# Fitting a nanobody to a PemK-like protein

This site on the target, a PemK-like protein, posed a problem of mixed chemistry. Its loops presented positively charged side chains and backbone groups available for hydrogen bonding, while the adjoining strands carried nonpolar side chains. A binder covering such a surface has to repay the cost of stripping water from the polar groups while matching the shape of the rest.

Target sequence: MTLSPGQIVLVDWRDALPKEPNRRRPAIVVEDADLFDPAYPNVILVPLTDDPGLAIPDLCVDIQPSAENGCSKPCFALAHHVTTTSKHRITVTGSHVSASQLSQIRHRIALAIGLD

Starting nanobody: QVQLQESGGGLVQAGGSLRLSCAASGHTSSLLAMGWFRQAPGKEREFVGAIILSNDITSYADSVKDRFTISRDNAKNTVYLEMNNLKPEDTAVYYCAAAGEEGDNVFAPESYAYWGQGTQVTVSS

Backbone model:
Amino acid sequence: MTLSPGQIVLVDWRDALPKEPNRRRPAIVVEDADLFDPAYPNVILVPLTDDPGLAIPDLCVDIQPSAENGCSKPCFALAHHVTTTSKHRITVTGSHVSASQLSQIRHRIALAIGLD
Amino acid sequence: QVQLQESGGGLVQAGGSLRLSCAASGHTSSLLAMGWFRQAPGKEREFVGAIILSNDITSYADSVKDRFTISRDNAKNTVYLEMNNLKPEDTAVYYCAAAGEEGDNVFAPESYAYWGQGTQVTVSS
Repeated sequence: MTLSPGQIVLVDWRDALPKEPNRRRPAIVVEDADLFDPAYPNVILVPLTDDPGLAIPDLCVDIQPSAENGCSKPCFALAHHVTTTSKHRITVTGSHVSASQLSQIRHRIALAIGLD
Repeated sequence: QVQLQESGGGLVQAGGSLRLSCAASGHTSSLLAMGWFRQAPGKEREFVGAIILSNDITSYADSVKDRFTISRDNAKNTVYLEMNNLKPEDTAVYYCAAAGEEGDNVFAPESYAYWGQGTQVTVSS
């Protein structure tokens, strides 16, 4: 499984959604591709959501629908929810955020963890 | 409830063109996007393209980009797939699908709550 920074994947959060149907949710690959062997079992992701109640304005990046990102409605990249998961839980898509959006998301991760 | 009806499938020679139609009926005001998927025998269903209904932004699989075009007729709740320069590998059953508010990403089949019955497209070499 080959993953690229800025690529959108679908994540099976089954353990996080115990009573819902098995529905995958979008997330953005944010790890530095040069630091990780493709065989490494986990990937670093930032979730996408349409729930404004989870957005912290200085820590999220607004993502508007585009042909490249495939978002069906406006959504937020939640940099402060950066996480890791097993590659067995993800499905790749042909969609991605822009390089500018990826850079903004990575900057917000740095802010969220106390890096200036 | 939304019902989807595809039409326009058939047999066409390689290099030819075909237009598929998908008419949506029922509670269509809640739909955010409509998409096309295809499935060849023995393969998984794959994304072909989609249109976001609020602003007509279209997305396409790389394999069909520049050959296929999606458009729609607002008045008829109908989406079209114009297929040009068809190749034998385009042979499949083509499905129309529609996404409501729970759908997040047009590339994902899980975003689509409603599916048509499919229409066969066969491209002879």

All structures and shifts in binding described here were computed from a model of the interface, not measured. Residues are numbered sequentially along each chain, without an antibody numbering scheme. Each mutant was built from, and compared with, the best design so far, called the parent.

At the start, the binder's third binding loop, CDR3, made most of the contacts. Its backbone hydrogen-bonded to target Gly70, Ser72 and Lys73, and its Glu110 formed a salt bridge with target Arg24. CDR2 rested against target Ser66, Ala67 and Ser72, and CDR1 against Lys73.

## CDR3 beside target Gly70 and Arg24

The first mutant, Asn105Leu, was predicted to bind about as strongly as the parent, which was retained. Binder Asn105 had hydrogen-bonded to the backbone of target Asn69 and lain against Gly70. Leucine instead reached target Ile8, Leu10, Pro26 and Cys71, so the new nonpolar contact may have roughly repaid the lost hydrogen bond.

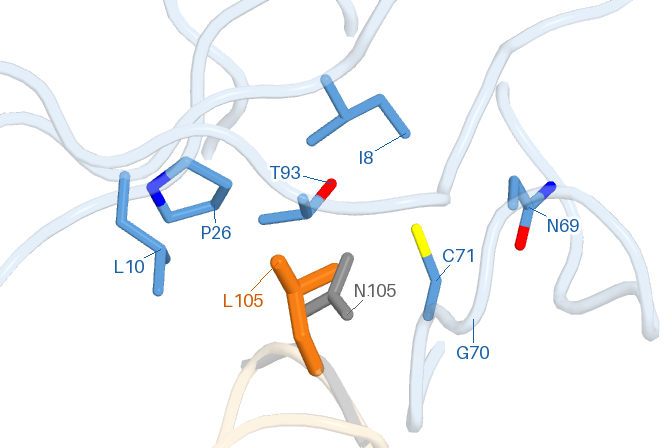
Asn105Leu, with the old side chain in gray, the new one in orange and target residues, including Ile8, Leu10, Pro26 and Asn69, in blue. In every panel, a dashed line is a polar contact in that particular model; the discussion ignores those that don't recur across predictions.

Introduced into the binder, Asn105Gly gave a predicted affinity that was severely compromised. No reliable bound arrangement emerged, leaving no new contacts to inspect. Glycine offers neither asparagine's amide nor leucine's bulk, and it may also have loosened the loop.

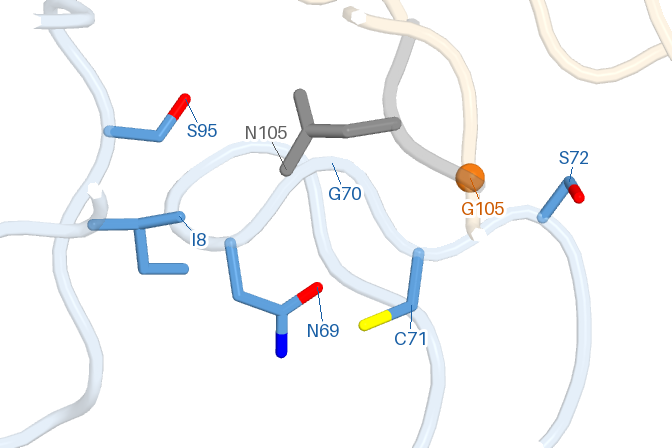
Asn105Gly near target Asn69, Gly70 and Cys71.

Given Asn105Leu and Glu110Gln, the mutant was expected to fall far short of the parent in binding. The leucine met target Pro26, Leu48 and Cys71. The glutamine kept the hydrogen bond to the backbone of target Arg24 but, being neutral, lost the salt bridge. Since leucine alone had been tolerated, the missing charge was the likely cause.

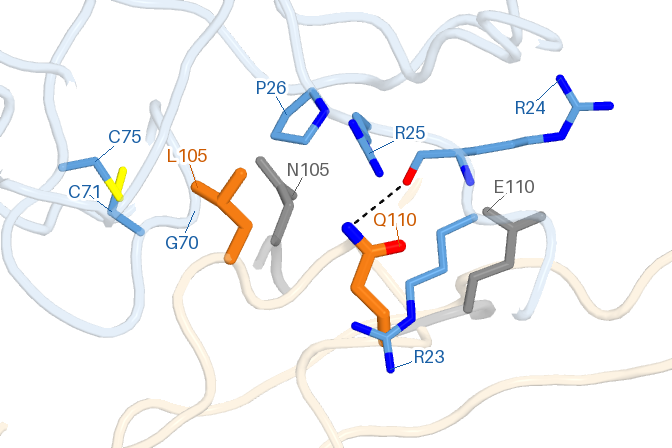
Asn105Leu and Glu110Gln with target Arg23, Arg24, Pro26 and Cys71.

## CDR1 beside target Lys73

Once Leu32Tyr was in the sequence, predicted affinity was higher, and this mutant became the parent. Both side chains lay against target Lys73, though an aromatic ring may offer lysine a better surface. The benefit could also have been indirect: binder Asp104 gained a salt bridge to that lysine, and binder Glu102 gained contact with target Arg23, including a backbone hydrogen bond.

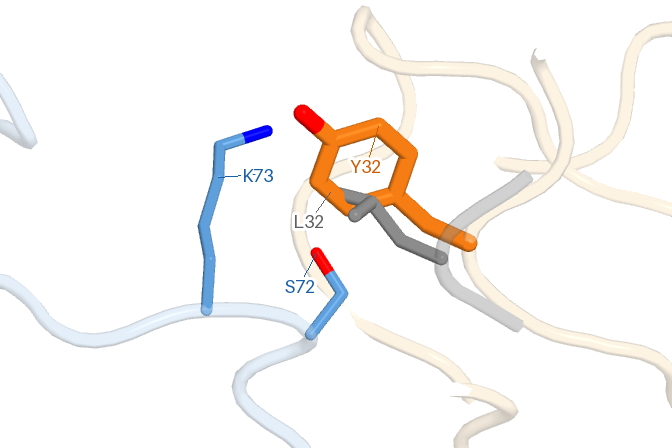
Leu32Tyr beside target Ser72 and Lys73.

## CDR3 and the target's basic residues

Due to Asp104Ala, the modelled interaction was badly undermined. In the parent, binder Asp104 formed salt bridges with target Arg23, Arg25 and Lys73 and touched Pro26. Alanine made only backbone hydrogen bonds to target Ser72, which suggested that this version of the loop relied on the acidic side chain.

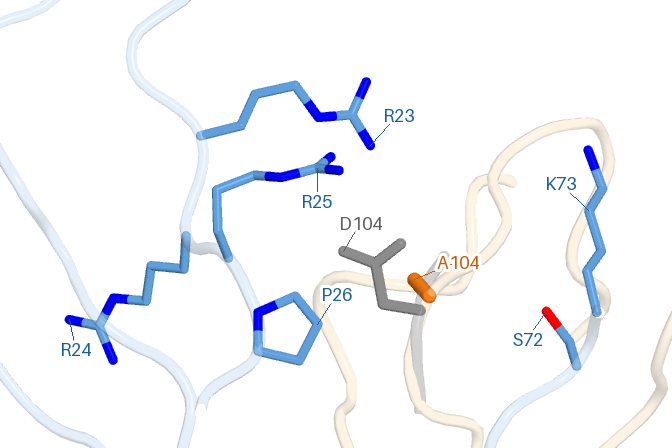
Asp104Ala among target Arg23, Arg25, Ser72 and Lys73.

The Pro109Glu mutant was predicted to bind more weakly than the parent. Neither residue made steady contact with the target, yet binder Asp104 lost its salt bridge to target Lys73. Proline restricts the backbone, so it may have helped by holding CDR3 in shape.

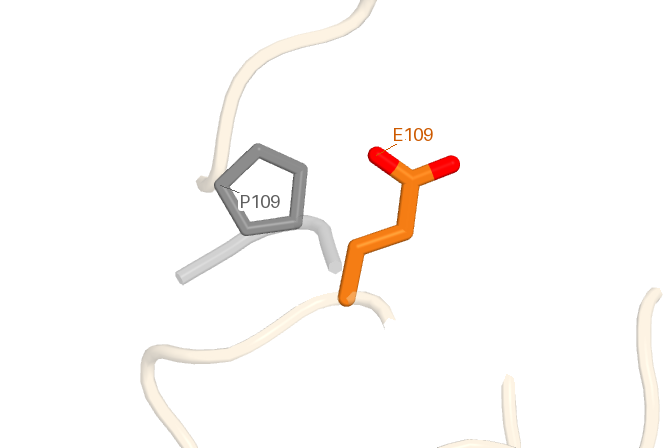
Pro109Glu, with no target residue near enough to be drawn.

Introduced together, Gly103Ala and Asp104Ala reduced the predicted affinity. The aspartate's salt bridges disappeared again, but the penalty was smaller than for Asp104Ala alone. Binder Ala103 now touched target Asp50 and Lys73, which may have provided partial compensation.

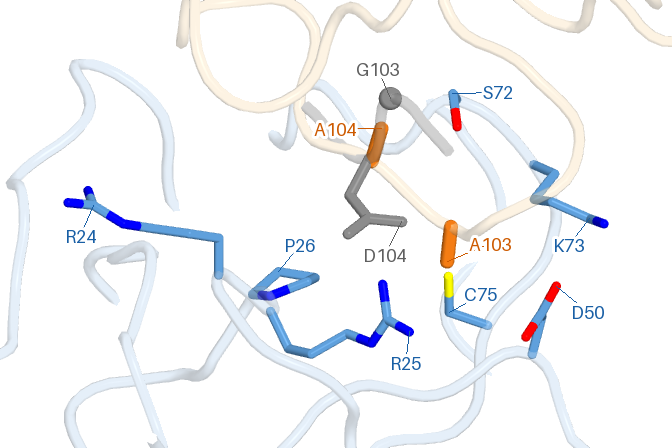
Gly103Ala and Asp104Ala near target Arg25, Asp50, Ser72 and Lys73.

Given Asp104Thr and Glu110Gln, binding was expected to fall short of the parent's. Threonine preserved the contact with target Pro26 and the backbone bond to Ser72, while glutamine only grazed target Leu10, Arg24 and Thr91. Both positions lost their salt bridges, so the cost could not be assigned to either alone.

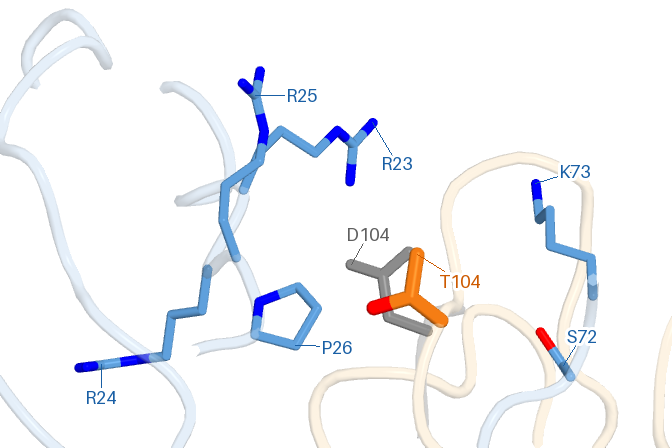
Asp104Thr with target Arg23, Arg25, Pro26 and Lys73.

Once Thr58Gly, Asp104Ser and Glu110Asn were in place, computed affinity was far lower, and the binder could not be positioned with confidence. Removing both acids was a plausible cause. Binder Thr58 had only brushed target Ala67, but a glycine there might also have unsettled CDR2.

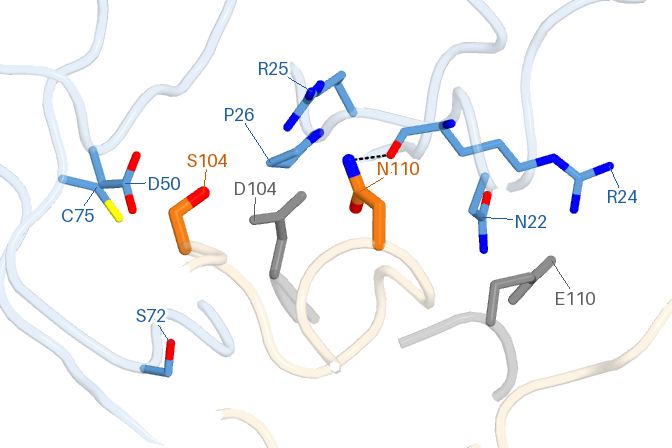
Asp104Ser and Glu110Asn near target Arg24, Arg25, Pro26 and Ser72.

## CDR3 and the target's strands

Due to Asp104Ala and Asn105Phe, the predicted interaction was reinforced, and both changes joined Tyr32 in the new parent. The binder shifted on the target. Its Phe105 gave up asparagine's hydrogen bonds to target Asn69 and Ser95 and settled against Pro26, Leu48, Thr49, Cys71 and Cys75. Binder Ala104 met target Asp50 and Lys73, and binder Phe107 gained target Ile8, Leu10 and Pro26, although the CDR1 tyrosine lost its contact.

Asp104Ala alone had been very costly in the same parent, so the phenylalanine accounted for the reversal, probably by burying enough nonpolar surface to outweigh the lost salt bridges. Whether it needed the alanine beside it was not tested.

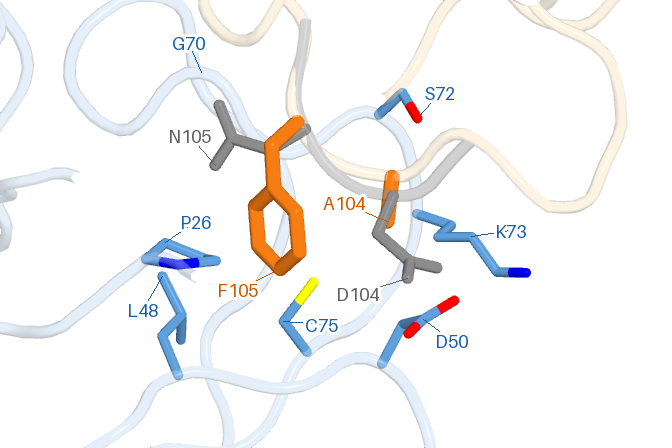
Asp104Ala and Asn105Phe, with the old binder laid onto the new pose, among target Pro26, Leu48, Asp50, Lys73 and Cys75.

The mutant carrying Phe107Tyr and Pro109Leu was predicted to bind more weakly than this parent. Binder Tyr107 lost target Ile8, Leu10 and Pro26, and binder Phe105 moved from target Leu48, Thr49 and Cys71 toward Ile8 and Leu10. The added hydroxyl may have suited that nonpolar surface poorly. Leucine, like proline, only skimmed target Arg24, but it could have altered the loop's shape.

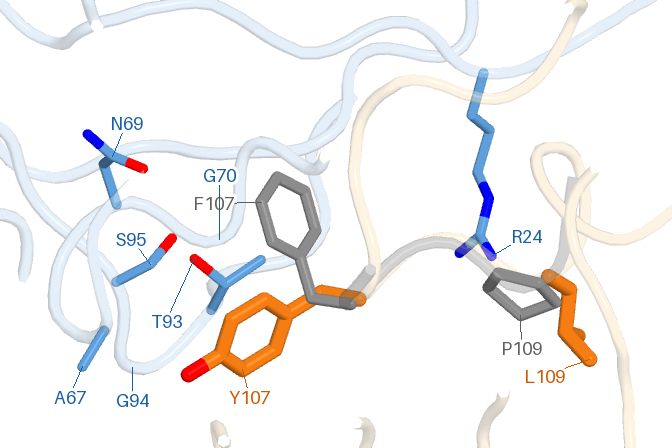
Phe107Tyr and Pro109Leu with target Arg24, Gly70, Thr93 and Ser95.

Introduced as a group, Gly103Asn, Phe105His and Pro109Ile sharply compromised the predicted affinity. Histidine left target Leu48, Thr49, Cys71 and Cys75 and hydrogen-bonded to Asn69 and Ser95, as the earlier asparagine had. Binder Asn103 bonded to the backbone of target Arg24, which the isoleucine hardly reached. The new polar contacts apparently could not replace the lost packing, though no single change was isolated.

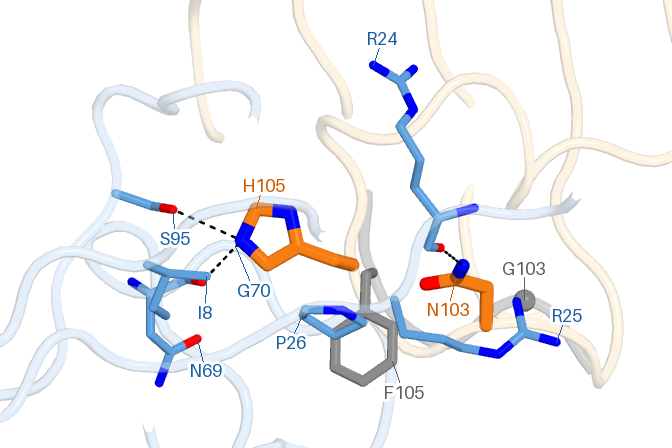
Phe105His and Gly103Asn near target Arg24, Pro26, Asn69 and Ser95.

Given Phe105Val, Phe107Leu and Pro109Tyr, the mutant was expected to bind far less well than the parent, and no dependable complex was obtained. Valine and leucine are nonpolar but may have been too small to cover what the rings had covered. Loss of the proline could also have contributed.

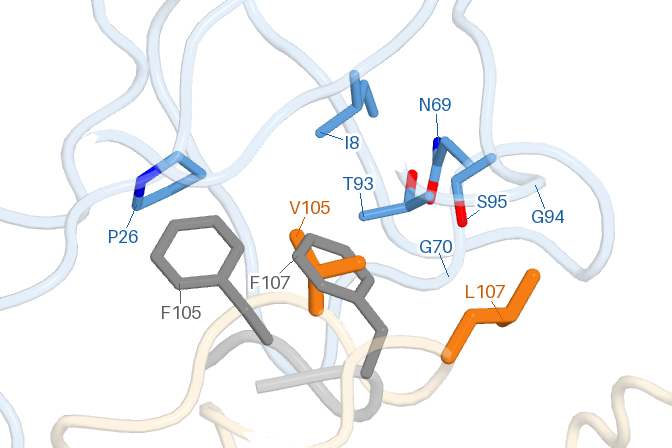
Phe105Val and Phe107Leu with target Ile8, Pro26, Gly70 and Thr93.

## Around target Ser72 and the edges of the site

Once Gly103Ala and Ser111Glu were in the sequence, predicted affinity was essentially unchanged, and the parent stayed. Alanine kept glycine's backbone hydrogen bond to target Ser72. Glutamate formed a salt bridge with target Arg23, where serine had had no steady partner, while binder Glu101 lost its backbone bond to target Lys73. An added salt bridge thus did not guarantee a net gain.

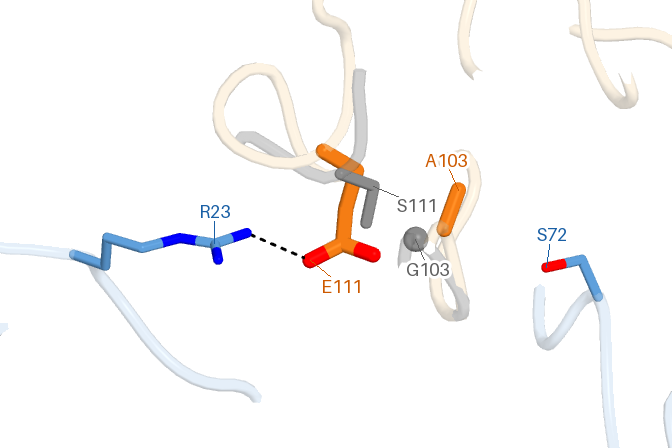
Gly103Ala and Ser111Glu with target Arg23 and Ser72.

Due to Ser59Arg and Ala104Pro, the modelled interaction was greatly weakened, with no trustworthy placement of the binder. Its Ser59 had hydrogen-bonded to the backbone of target Ala67, where arginine may have been too bulky. Its Ala104 had paired backbone to backbone with target Ser72, an arrangement that proline, rigid and lacking an amide hydrogen, could disrupt. Either change might have been responsible.

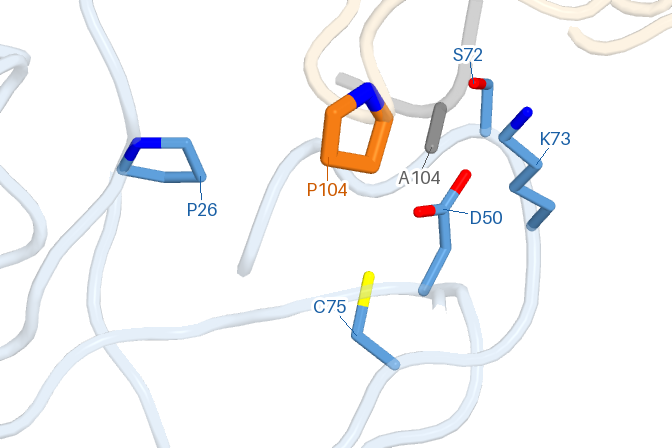
Ala104Pro beside target Asp50, Ser72 and Lys73.

The mutant combining Tyr32His, Ala33Val and Gly103Ala was predicted to bind more strongly and became the parent. Binder Tyr32 no longer had a steady contact, whereas histidine hydrogen-bonded to the backbone of target Ser72. Binder position 33 still had no stable partner, and position 103 kept its backbone bond to the same serine. Histidine offered the most visible explanation, but the gain belonged to the set.

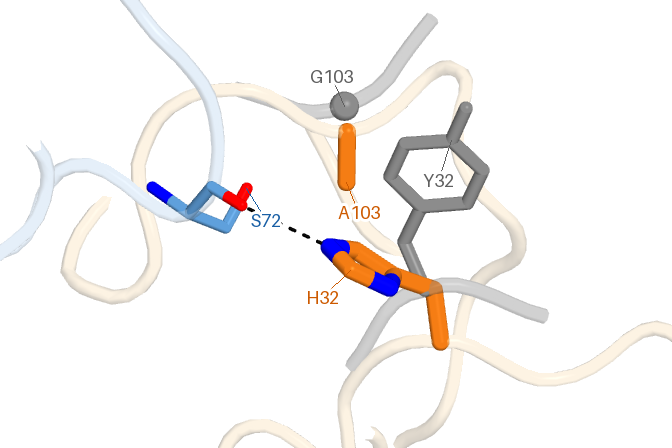
Gly103Ala and Tyr32His beside target Ser72.

## Across the CDR3 face and its border with CDR1

Introduced into this parent, Phe105Met, Phe107Trp and Glu110Ala gave a much poorer predicted affinity. Methionine missed target Thr49 and Cys75, while tryptophan gained a hydrogen bond to target Ser95 but lost Pro26 and Gly70. Alanine gave up all of glutamate's contacts with target Arg24. A looser fit and the lost charge could both have mattered.

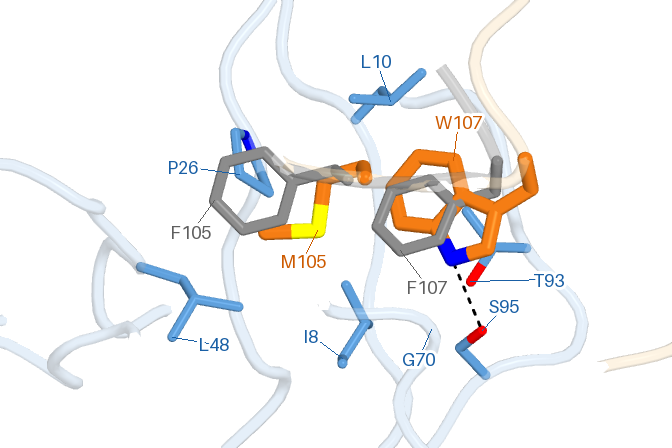
Phe107Trp and Phe105Met among target Ile8, Leu10, Pro26, Leu48 and Ser95.

Given Val33Ile and Glu102Gly, the mutant was expected to roughly equal the parent in binding, and neither change was kept. Isoleucine just reached target Ser72, and binder position 102 only brushed target Asp50 and Lys73 with either residue. Such marginal contacts were consistent with a neutral result.

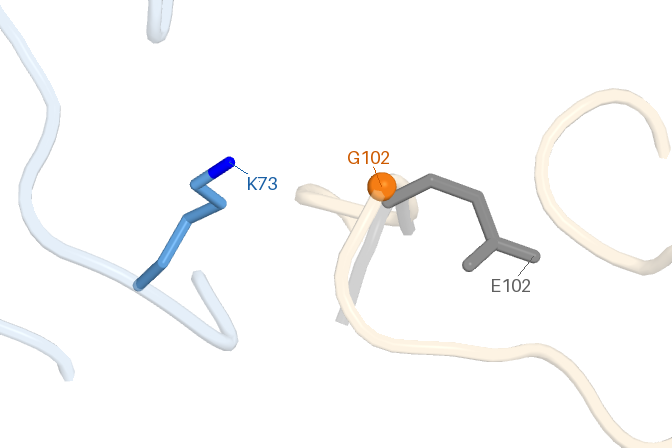
Glu102Gly near target Lys73.

## What this target wants from a binder

The best design carried Leu32His, Ala33Val, Gly103Ala, Asp104Ala and Asn105Phe relative to the starting nanobody, and was predicted to bind far more strongly, with a confidently modelled interface.

Its sequence: QVQLQESGGGLVQAGGSLRLSCAASGHTSSLHVMGWFRQAPGKEREFVGAIILSNDITSYADSVKDRFTISRDNAKNTVYLEMNNLKPEDTAVYYCAAAGEEAAFVFAPESYAYWGQGTQVTVSS

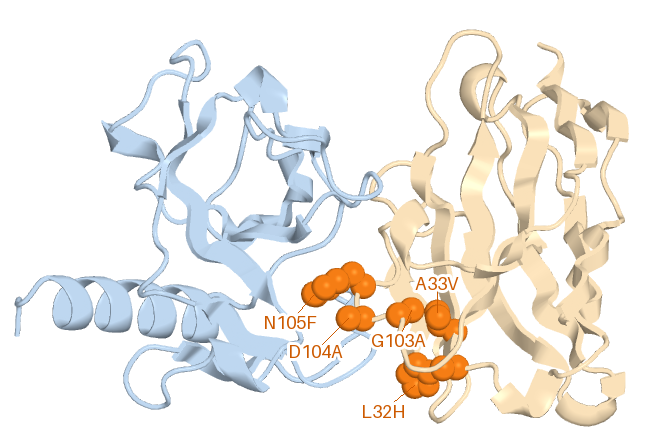
The whole final complex, with the target in pale blue, the binder in pale orange and side chains that differ from the start as orange spheres.

The predictions favored a nonpolar center built on two binder phenylalanines. Phe105 covered target Pro26, Leu48, Thr49, Cys71 and Cys75, while Phe107 spanned target Ile8, Leu10, Pro26, Gly70, Thr93 and Ser95. At binder position 104, aspartate was preferred while its neighbor was asparagine, but alanine served once Phe105 was present.

Around that center, the predictions favored an acid at binder position 110 facing target Arg24, and a CDR3 backbone able to hydrogen-bond to target Gly70, Ser72 and Lys73. The best design also kept the small, polar binder Ser59 against target Ala67, and placed binder His32, introduced with Val33 and Ala103, at the backbone of target Ser72.

The predictions disfavored glycine at binder position 105 and every mutant that replaced binder Pro109 or Glu110. They also disfavored combinations that exchanged either phenylalanine for a smaller, larger or more polar residue, or that paired Ser59Arg with Ala104Pro. Most of these warnings came from grouped changes, so they apply more firmly to the combinations than to any one substitution.